Editing a minibinder against a zinc ribbon protein

F92 is an aromatic residue on a helix of the target, a zinc ribbon domain-containing protein from Bacillota.

Target sequence: MICSYCQTENDSLREECEFCGAPLRKRRPQLKDFIHLDQCELLFNELILFHTYDLLILVRLVREERTNCYNLMRTVQKGSESVEIDSDTLAFAESEYRRYTARLRVLEGILIDRMGYKPKRIDDKLLKSLKLKVERWKGNGEQ

Starting binder sequence: MSEFEIKTMLRRFLRMYFYFKVFLAMGDADPEFYEENKEEIERSKERAYKIAVEIRRKAIGLMTKEERKSANSLLEEFDAISKFAKRILSQ

Modelled complex:
Amino acid sequence: MICSYCQTENDSLREECEFCGAPLRKRRPQLKDFIHLDQCELLFNELILFHTYDLLILVRLVREERTNCYNLMRTVQKGSESVEIDSDTLAFAESEYRRYTARLRVLEGILIDRMGYKPKRIDDKLLKSLKLKVERWKGNGEQ
Amino acid sequence: MSEFEIKTMLRRFLRMYFYFKVFLAMGDADPEFYEENKEEIERSKERAYKIAVEIRRKAIGLMTKEERKSANSLLEEFDAISKFAKRILSQ
Repeated sequence: MICSYCQTENDSLREECEFCGAPLRKRRPQLKDFIHLDQCELLFNELILFHTYDLLILVRLVREERTNCYNLMRTVQKGSESVEIDSDTLAFAESEYRRYTARLRVLEGILIDRMGYKPKRIDDKLLKSLKLKVERWKGNGEQ
Repeated sequence: MSEFEIKTMLRRFLRMYFYFKVFLAMGDADPEFYEENKEEIERSKERAYKIAVEIRRKAIGLMTKEERKSANSLLEEFDAISKFAKRILSQ
């Protein structure tokens, strides 16, 4: 039985995919043409409808943005030791880091529920291997 | 343009603008820091400016009459765009 979320082959007696944890007997969500960072602001009931491949792309985007927010927060905190920095700047830096941290926790929670873990690195190699599995499944289904 | 796309653009502007302001303030207080970081100060200023231009182009319909007025200097423009961004992000 092929998982409709990540295209991993599973024993037909399983209820959940051994690779991504998705339900094996539910209808497959379709891949999106493009993933935008701003989709991380969607509600949980919308995010769970994403294909696991699309969620991995979104998590990578959010991790990158969170890192940028962390770097600002660190810069502002260090700067405040030597120069006067207005409270709005510090508050913004901290709130942005917290915002993306919270969105990331939601997305990674979905991945953990599906895959049993959250990937430490989401690199092009991982994404390409998953994309090839999706393409292979489509080819077999056309028989 | 979606509300989320506009808000993301505004947040990125504020991040780059505040980064520039903090680095600039540290450079004003410490000439050695300025010499070590002057390329970063200039890069962050340039990035903030590019985003500010995009904000004017793409979000002008959300601006009040006063917010649409162009400022006379780059720093006044950044301040005006930051006030607009804070107003929209508070909604």

The 91-residue binder addressed the target mainly through its first helix, where every edit below was made. Binder L14 and F18 leaned on target F92. The early turns of the helix faced the target's acidic D38, E41, E65 and E96, while later turns met a more hydrophobic surface around L72, V76 and I85. All structures and outcomes described here were predicted by computation, and none was measured in an experiment. Each trial was compared with the template, meaning the best design up to that point.

Trial 1 made the edit L14V, shortening a leucine that rested on target F92. Predicted affinity fell sharply. The variant could not be placed on the target with confidence, so its contacts were unknown. Valine has less reach than leucine and is less comfortable in a helix, and either property may have mattered.

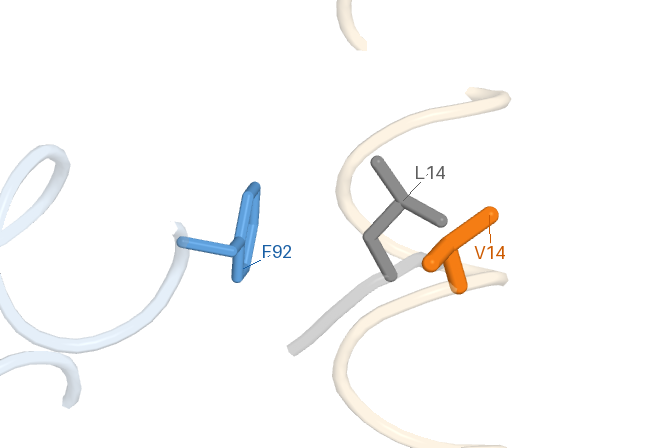
L14V overlaid on the template's pose beside target F92, with the old side chain in gray, the new one in orange and target residues in blue. In every panel, a dashed line is a polar contact in that particular model; the text follows the consensus of the predictions, so the two can differ.

Trial 2, F18Y, added a hydroxyl to the ring lying against target T89 and F92. Predicted affinity rose, and the variant became the template. The tyrosine touched the same two residues, so the contacts did not explain the gain. Possibly a polar tip suited a partly exposed ring.

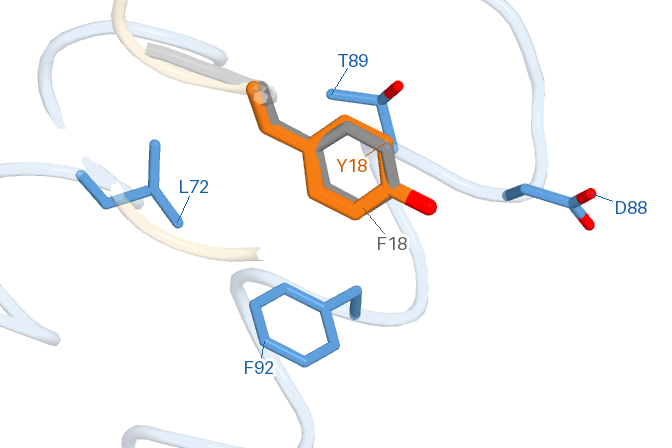
F18Y with target L72, D88, T89 and F92.

In trial 3, R11H replaced an arginine that formed a salt bridge with target E96 and lay against the like-charged R99. The result was a large fall in predicted affinity. Histidine touched both residues and hydrogen bonded to them, but it is mostly uncharged at neutral pH, and those bonds apparently could not replace the salt bridge.

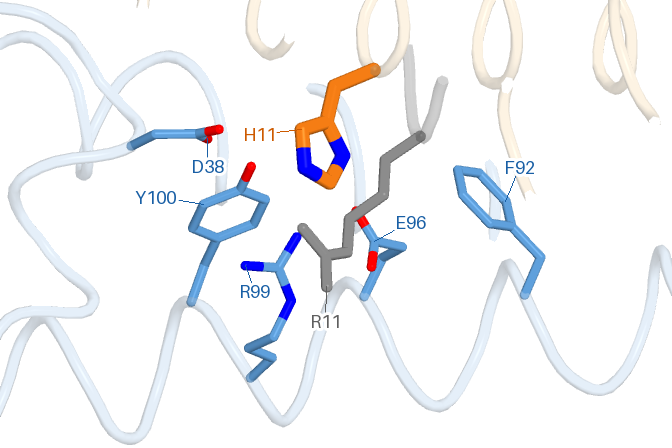
R11H with target D38, F92, E96, R99 and Y100.

Trial 4 made the same swap next door, R12H, at an arginine paired with target E65. Predicted affinity again fell steeply. The histidine found no lasting partner on the target, probably because it was too short to span the gap.

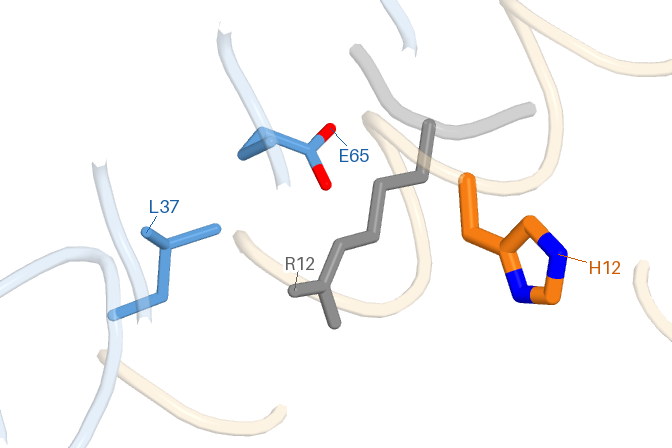
R12H with target L37 and E65.

Trial 5, A25L, enlarged an alanine that only grazed target V83. Predicted affinity held about level, and the template kept its alanine. Leucine merely brushed target V83 and E84, although binder Y19 picked up contacts with target N71 and the L72 backbone. Position 25 seemed too peripheral for the added bulk to count.

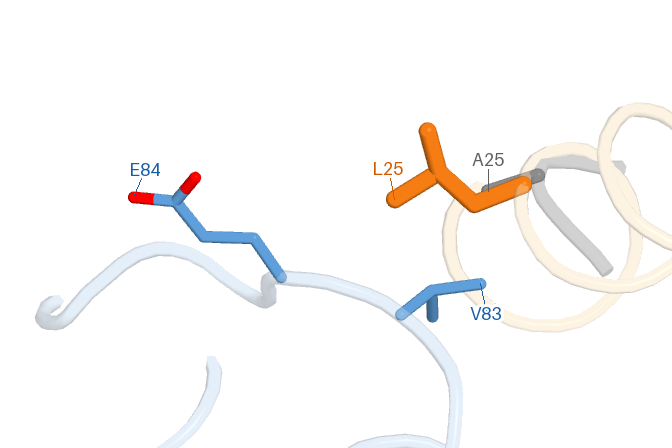
A25L with target V83 and E84.

Trial 6 tested M26F, at a methionine resting on target G79 and V83. Predicted affinity fell a long way. The ring touched only G79, and farther along the helix binder R11 and R12 lost their salt bridges. A rigid ring may have fitted this spot less well than flexible methionine, disturbing distant contacts too.

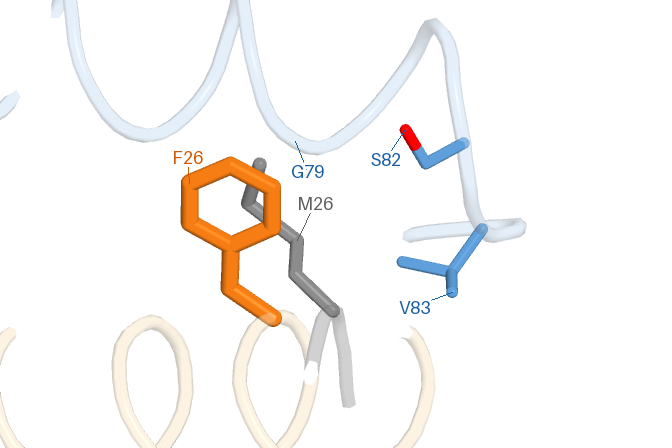
M26F with target G79, S82 and V83.

Trial 7, R11V, returned to the arginine beside target E96 and R99. A large drop in predicted affinity followed. Valine made contact with target F92 and E96 but had no charge to offer the glutamate, which again suggested that the salt bridge mattered.

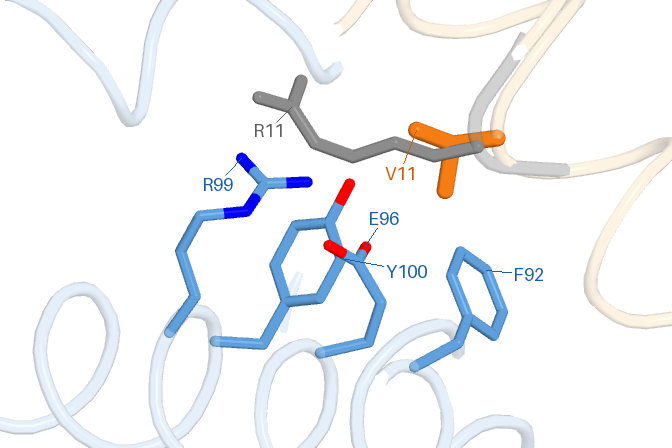
R11V with target F92, E96, R99 and Y100.

In trial 8, R15T put a small polar residue in place of an arginine that paired with target E65 and lay across N68, C69, L72 and F92. Predicted affinity rose, and T15 joined Y18 in the template. Threonine retained the contacts with N68, C69 and L72. Binder T8 settled against target L37 and D38, and binder R12 traded its E65 salt bridge for contact with L37. The smaller residue may have let the helix seat better, outweighing the loss of several salt bridges, including one between binder K21 and target D86.

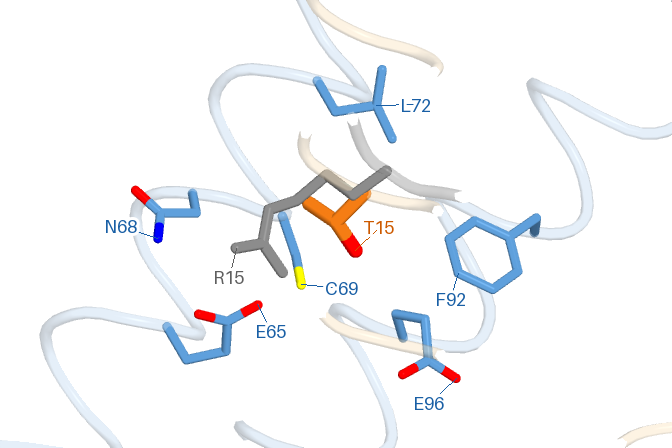
R15T with target E65, N68, C69, L72, F92 and E96.

Trial 9, Y18R, replaced the tyrosine that now touched target L72, T89 and F92. Predicted affinity fell. Arginine stayed against F92 and hydrogen bonded to the backbone of target D88, but the binder shifted and its R11 lost the salt bridge to E96. An aromatic ring probably held this largely nonpolar patch in better register.

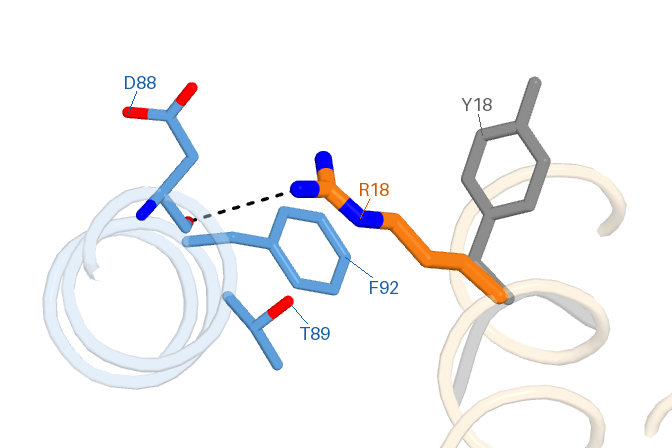
Y18R with target D88, T89 and F92, with the previous binder overlaid on the new pose.

Trial 10 made the edit F4R near the start of the helix, where phenylalanine lay on target E41 and L42. Predicted affinity rose, and R4 was carried forward with T15 and Y18. Arginine kept both contacts and also lay against target D38, forming a salt bridge with its side chain and a hydrogen bond with its backbone. Its long stem likely did the ring's job while its charged tip matched the acidic surroundings.

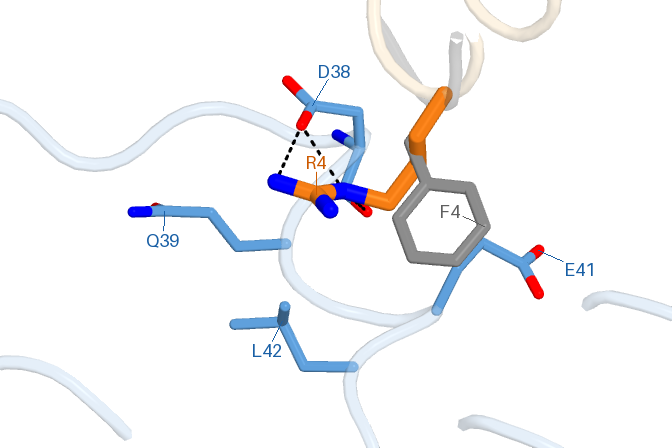
F4R with target D38, Q39, E41 and L42.

Trial 11, T15V, exchanged a hydroxyl for a methyl on the threonine next to target N68, C69 and L72. Predicted affinity went down. The binder moved, bringing valine against target L72, F92 and A93 and costing binder R4 its packing with D38 and E41. Since the two side chains are nearly the same shape, the hydroxyl may have helped favor the earlier position.

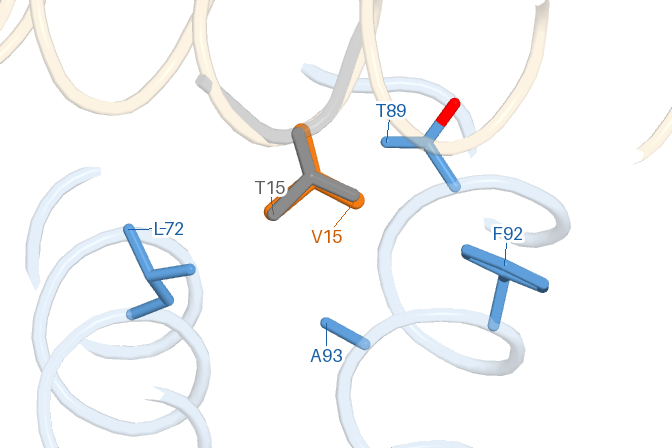
T15V with target L72, T89, F92 and A93, with the template overlaid on the new pose.

Trial 12, T15R, restored the starting residue at the same site beside target N68, C69 and L72. Predicted affinity fell here as well. Arginine regained its salt bridge to target E65, and binder K21 paired with D86 again, but binder R12 left L37 and Y19 left N71. This agreed with trial 8 in suggesting that close seating was worth more than those charge pairs.

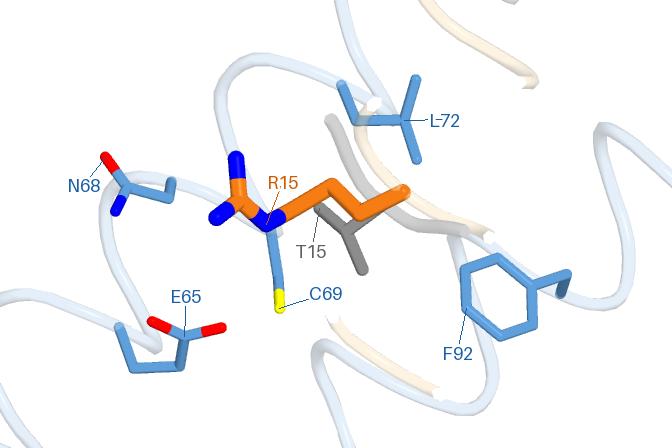
T15R with target E65, N68, C69, L72 and F92.

Trial 13, T15H, brought a ring to the spot where threonine met those three target residues. The fall in predicted affinity was large. Histidine touched the same trio, yet binder T8 and R12 both came away from target L37, and E5 no longer rested on D38. The ring may have propped the early turns of the helix off the surface.

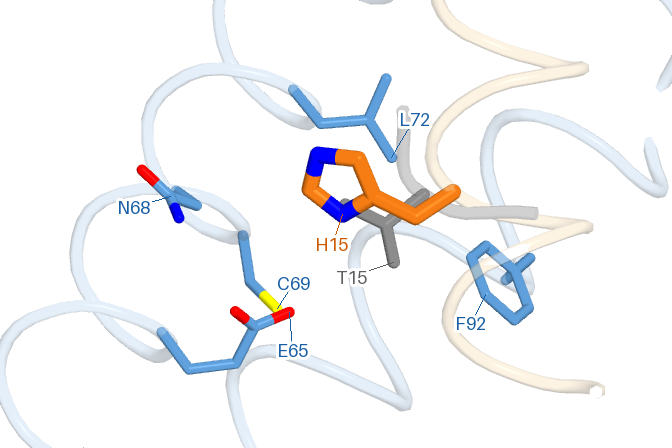
T15H with target E65, N68, C69, L72 and F92.

In trial 14, E5K reversed the charge of a glutamate lying against the similarly negative target D38. Predicted affinity was essentially unchanged, and E5 stayed. Lysine touched target H36 and D38 without forming a salt bridge. Perhaps water screened the charges enough that the original repulsion cost little.

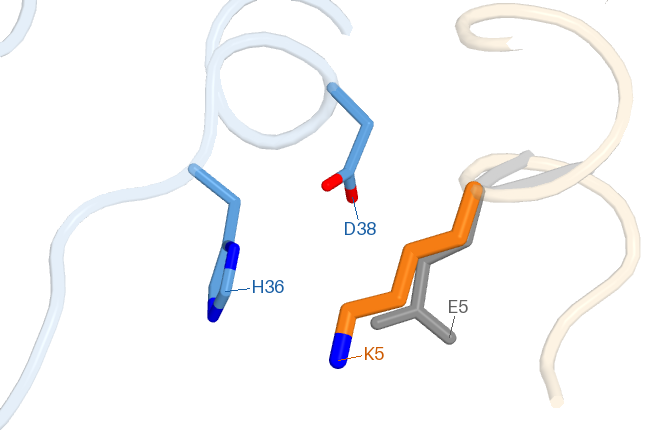
E5K with target H36 and D38.

Trial 15, R11K, substituted lysine for the arginine that paired with target E96 alongside R99. Predicted affinity stayed about the same, so the template retained R11. Lysine preserved the salt bridge and touched target F92 in place of R99. Set beside histidine and valine, it suggested that a positive charge on a long side chain was the important feature.

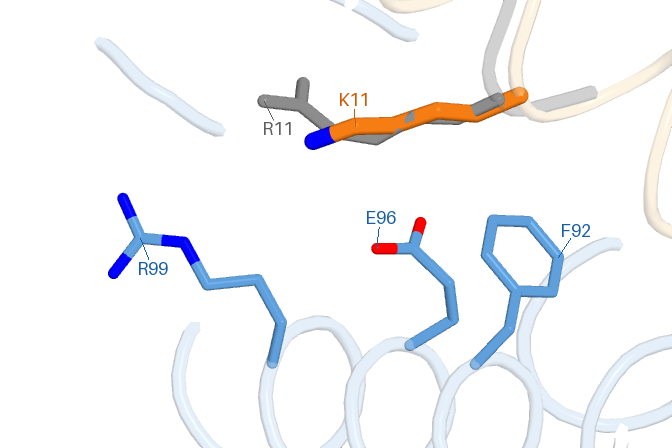
R11K with target F92, E96 and R99.

Trial 16, M26G, removed the side chain that in this template lay on target K78 and G79. Predicted affinity fell heavily. Glycine only skimmed target V83, and binder Y19 lost its contact with T75 while gaining hydrogen bonds to the target backbone. Lost packing was a likely cause, along with glycine's tendency to loosen a helix.

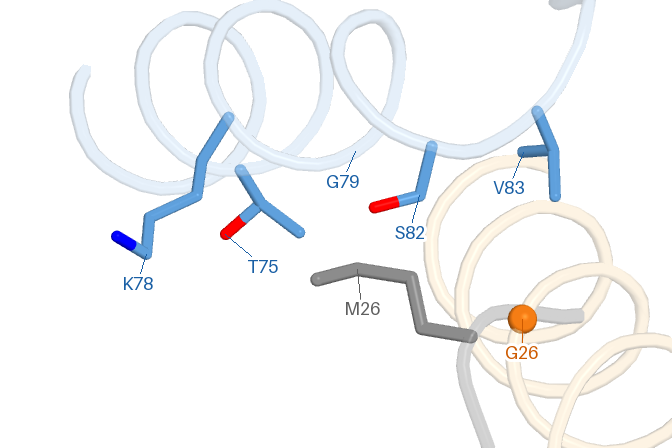
M26G with target T75, K78, G79, S82 and V83.

Trial 17 tried R11W at the arginine bridging to target E96 and touching R99. Predicted affinity fell far below the template's. Tryptophan lay against both residues with no salt bridge, so a broad surface seemed no substitute for charge.

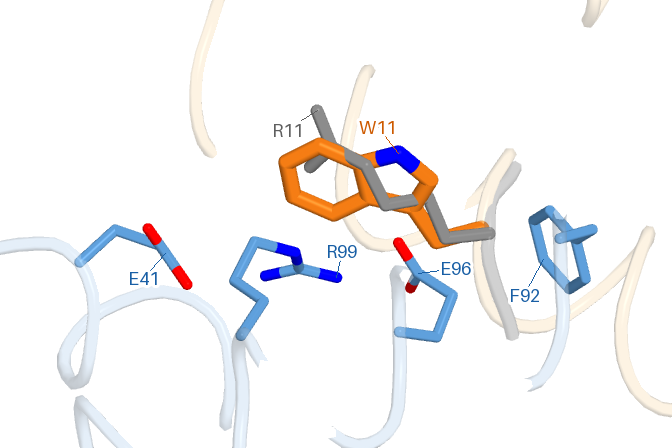
R11W with target E41, F92, E96 and R99.

Trial 18, T15I, placed a larger, nonpolar branched residue where threonine touched target N68, C69 and L72. This brought a steep fall in predicted affinity. As with valine, the binder slid so that position 15 met target L72, F92 and A93, and binder R4 lost its packing with D38 and E41. A hydrophobic branch here may have drawn the helix toward a different patch at the expense of its other contacts.

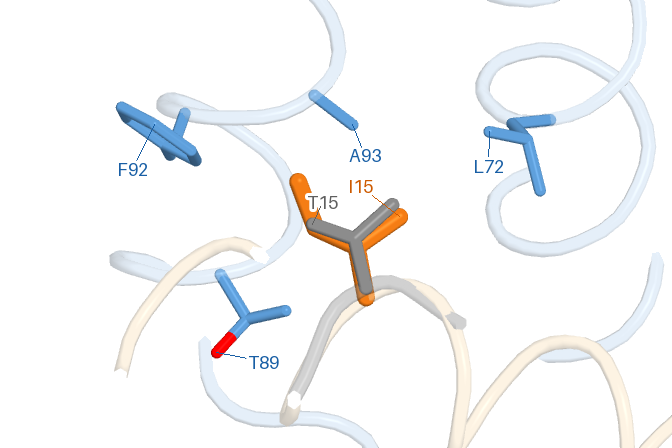
T15I with target L72, T89, F92 and A93, with the template overlaid on the new pose.

Trial 19, T15W, gave that same site by target N68, C69 and L72 the largest side chain available. Predicted affinity fell sharply. Tryptophan kept those contacts, reached target F92 and hydrogen bonded to the N68 backbone. As with histidine, however, binder T8 and R12 lost target L37, suggesting that extra local contact came at the cost of the wider fit.

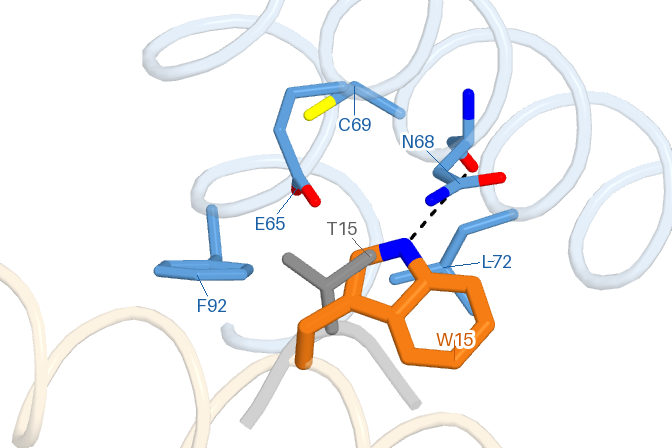
T15W with target E65, N68, C69, L72 and F92.

The best design overall was the one from trial 10, F4R+R15T+F18Y. Its predicted affinity was far above that of the start, and its interface was modelled with confidence.

Final binder sequence: MSEREIKTMLRRFLTMYYYFKVFLAMGDADPEFYEENKEEIERSKERAYKIAVEIRRKAIGLMTKEERKSANSLLEEFDAISKFAKRILSQ

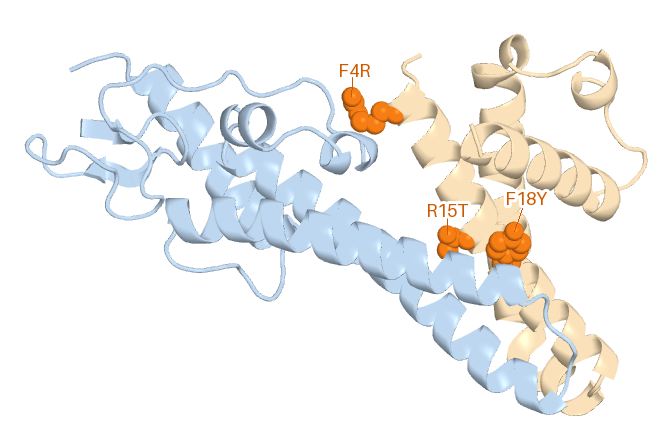
The final complex, with the target in pale blue, the binder in pale orange and the side chains from F4R+R15T+F18Y as orange spheres.

For this target, the predictions favored a helix with long, positively charged side chains at two places: arginine at binder position 4, against target D38, E41 and L42, and arginine or lysine at 11, paired with target E96. Histidine, valine and tryptophan at 11 all did much worse. Arginine also beat histidine at 12, although its partner later changed from target E65 to L37. At binder position 15, facing target N68, C69 and L72, they favored small, polar threonine. Bulky residues there cost contacts with target L37, and nonpolar branched ones displaced the binder.

Around target F92, the predictions preferred leucine to valine at binder position 14, and tyrosine to phenylalanine or arginine at 18. At 26, over target K78 and G79, they preferred flexible methionine to either phenylalanine or glycine. Binder Y19, V22 and F23 covered the surface around target T75 but were never varied, while the edits at 5 and 25 made little difference. Above all, the predictions argued against edits that gained a local contact while unseating the rest of the helix.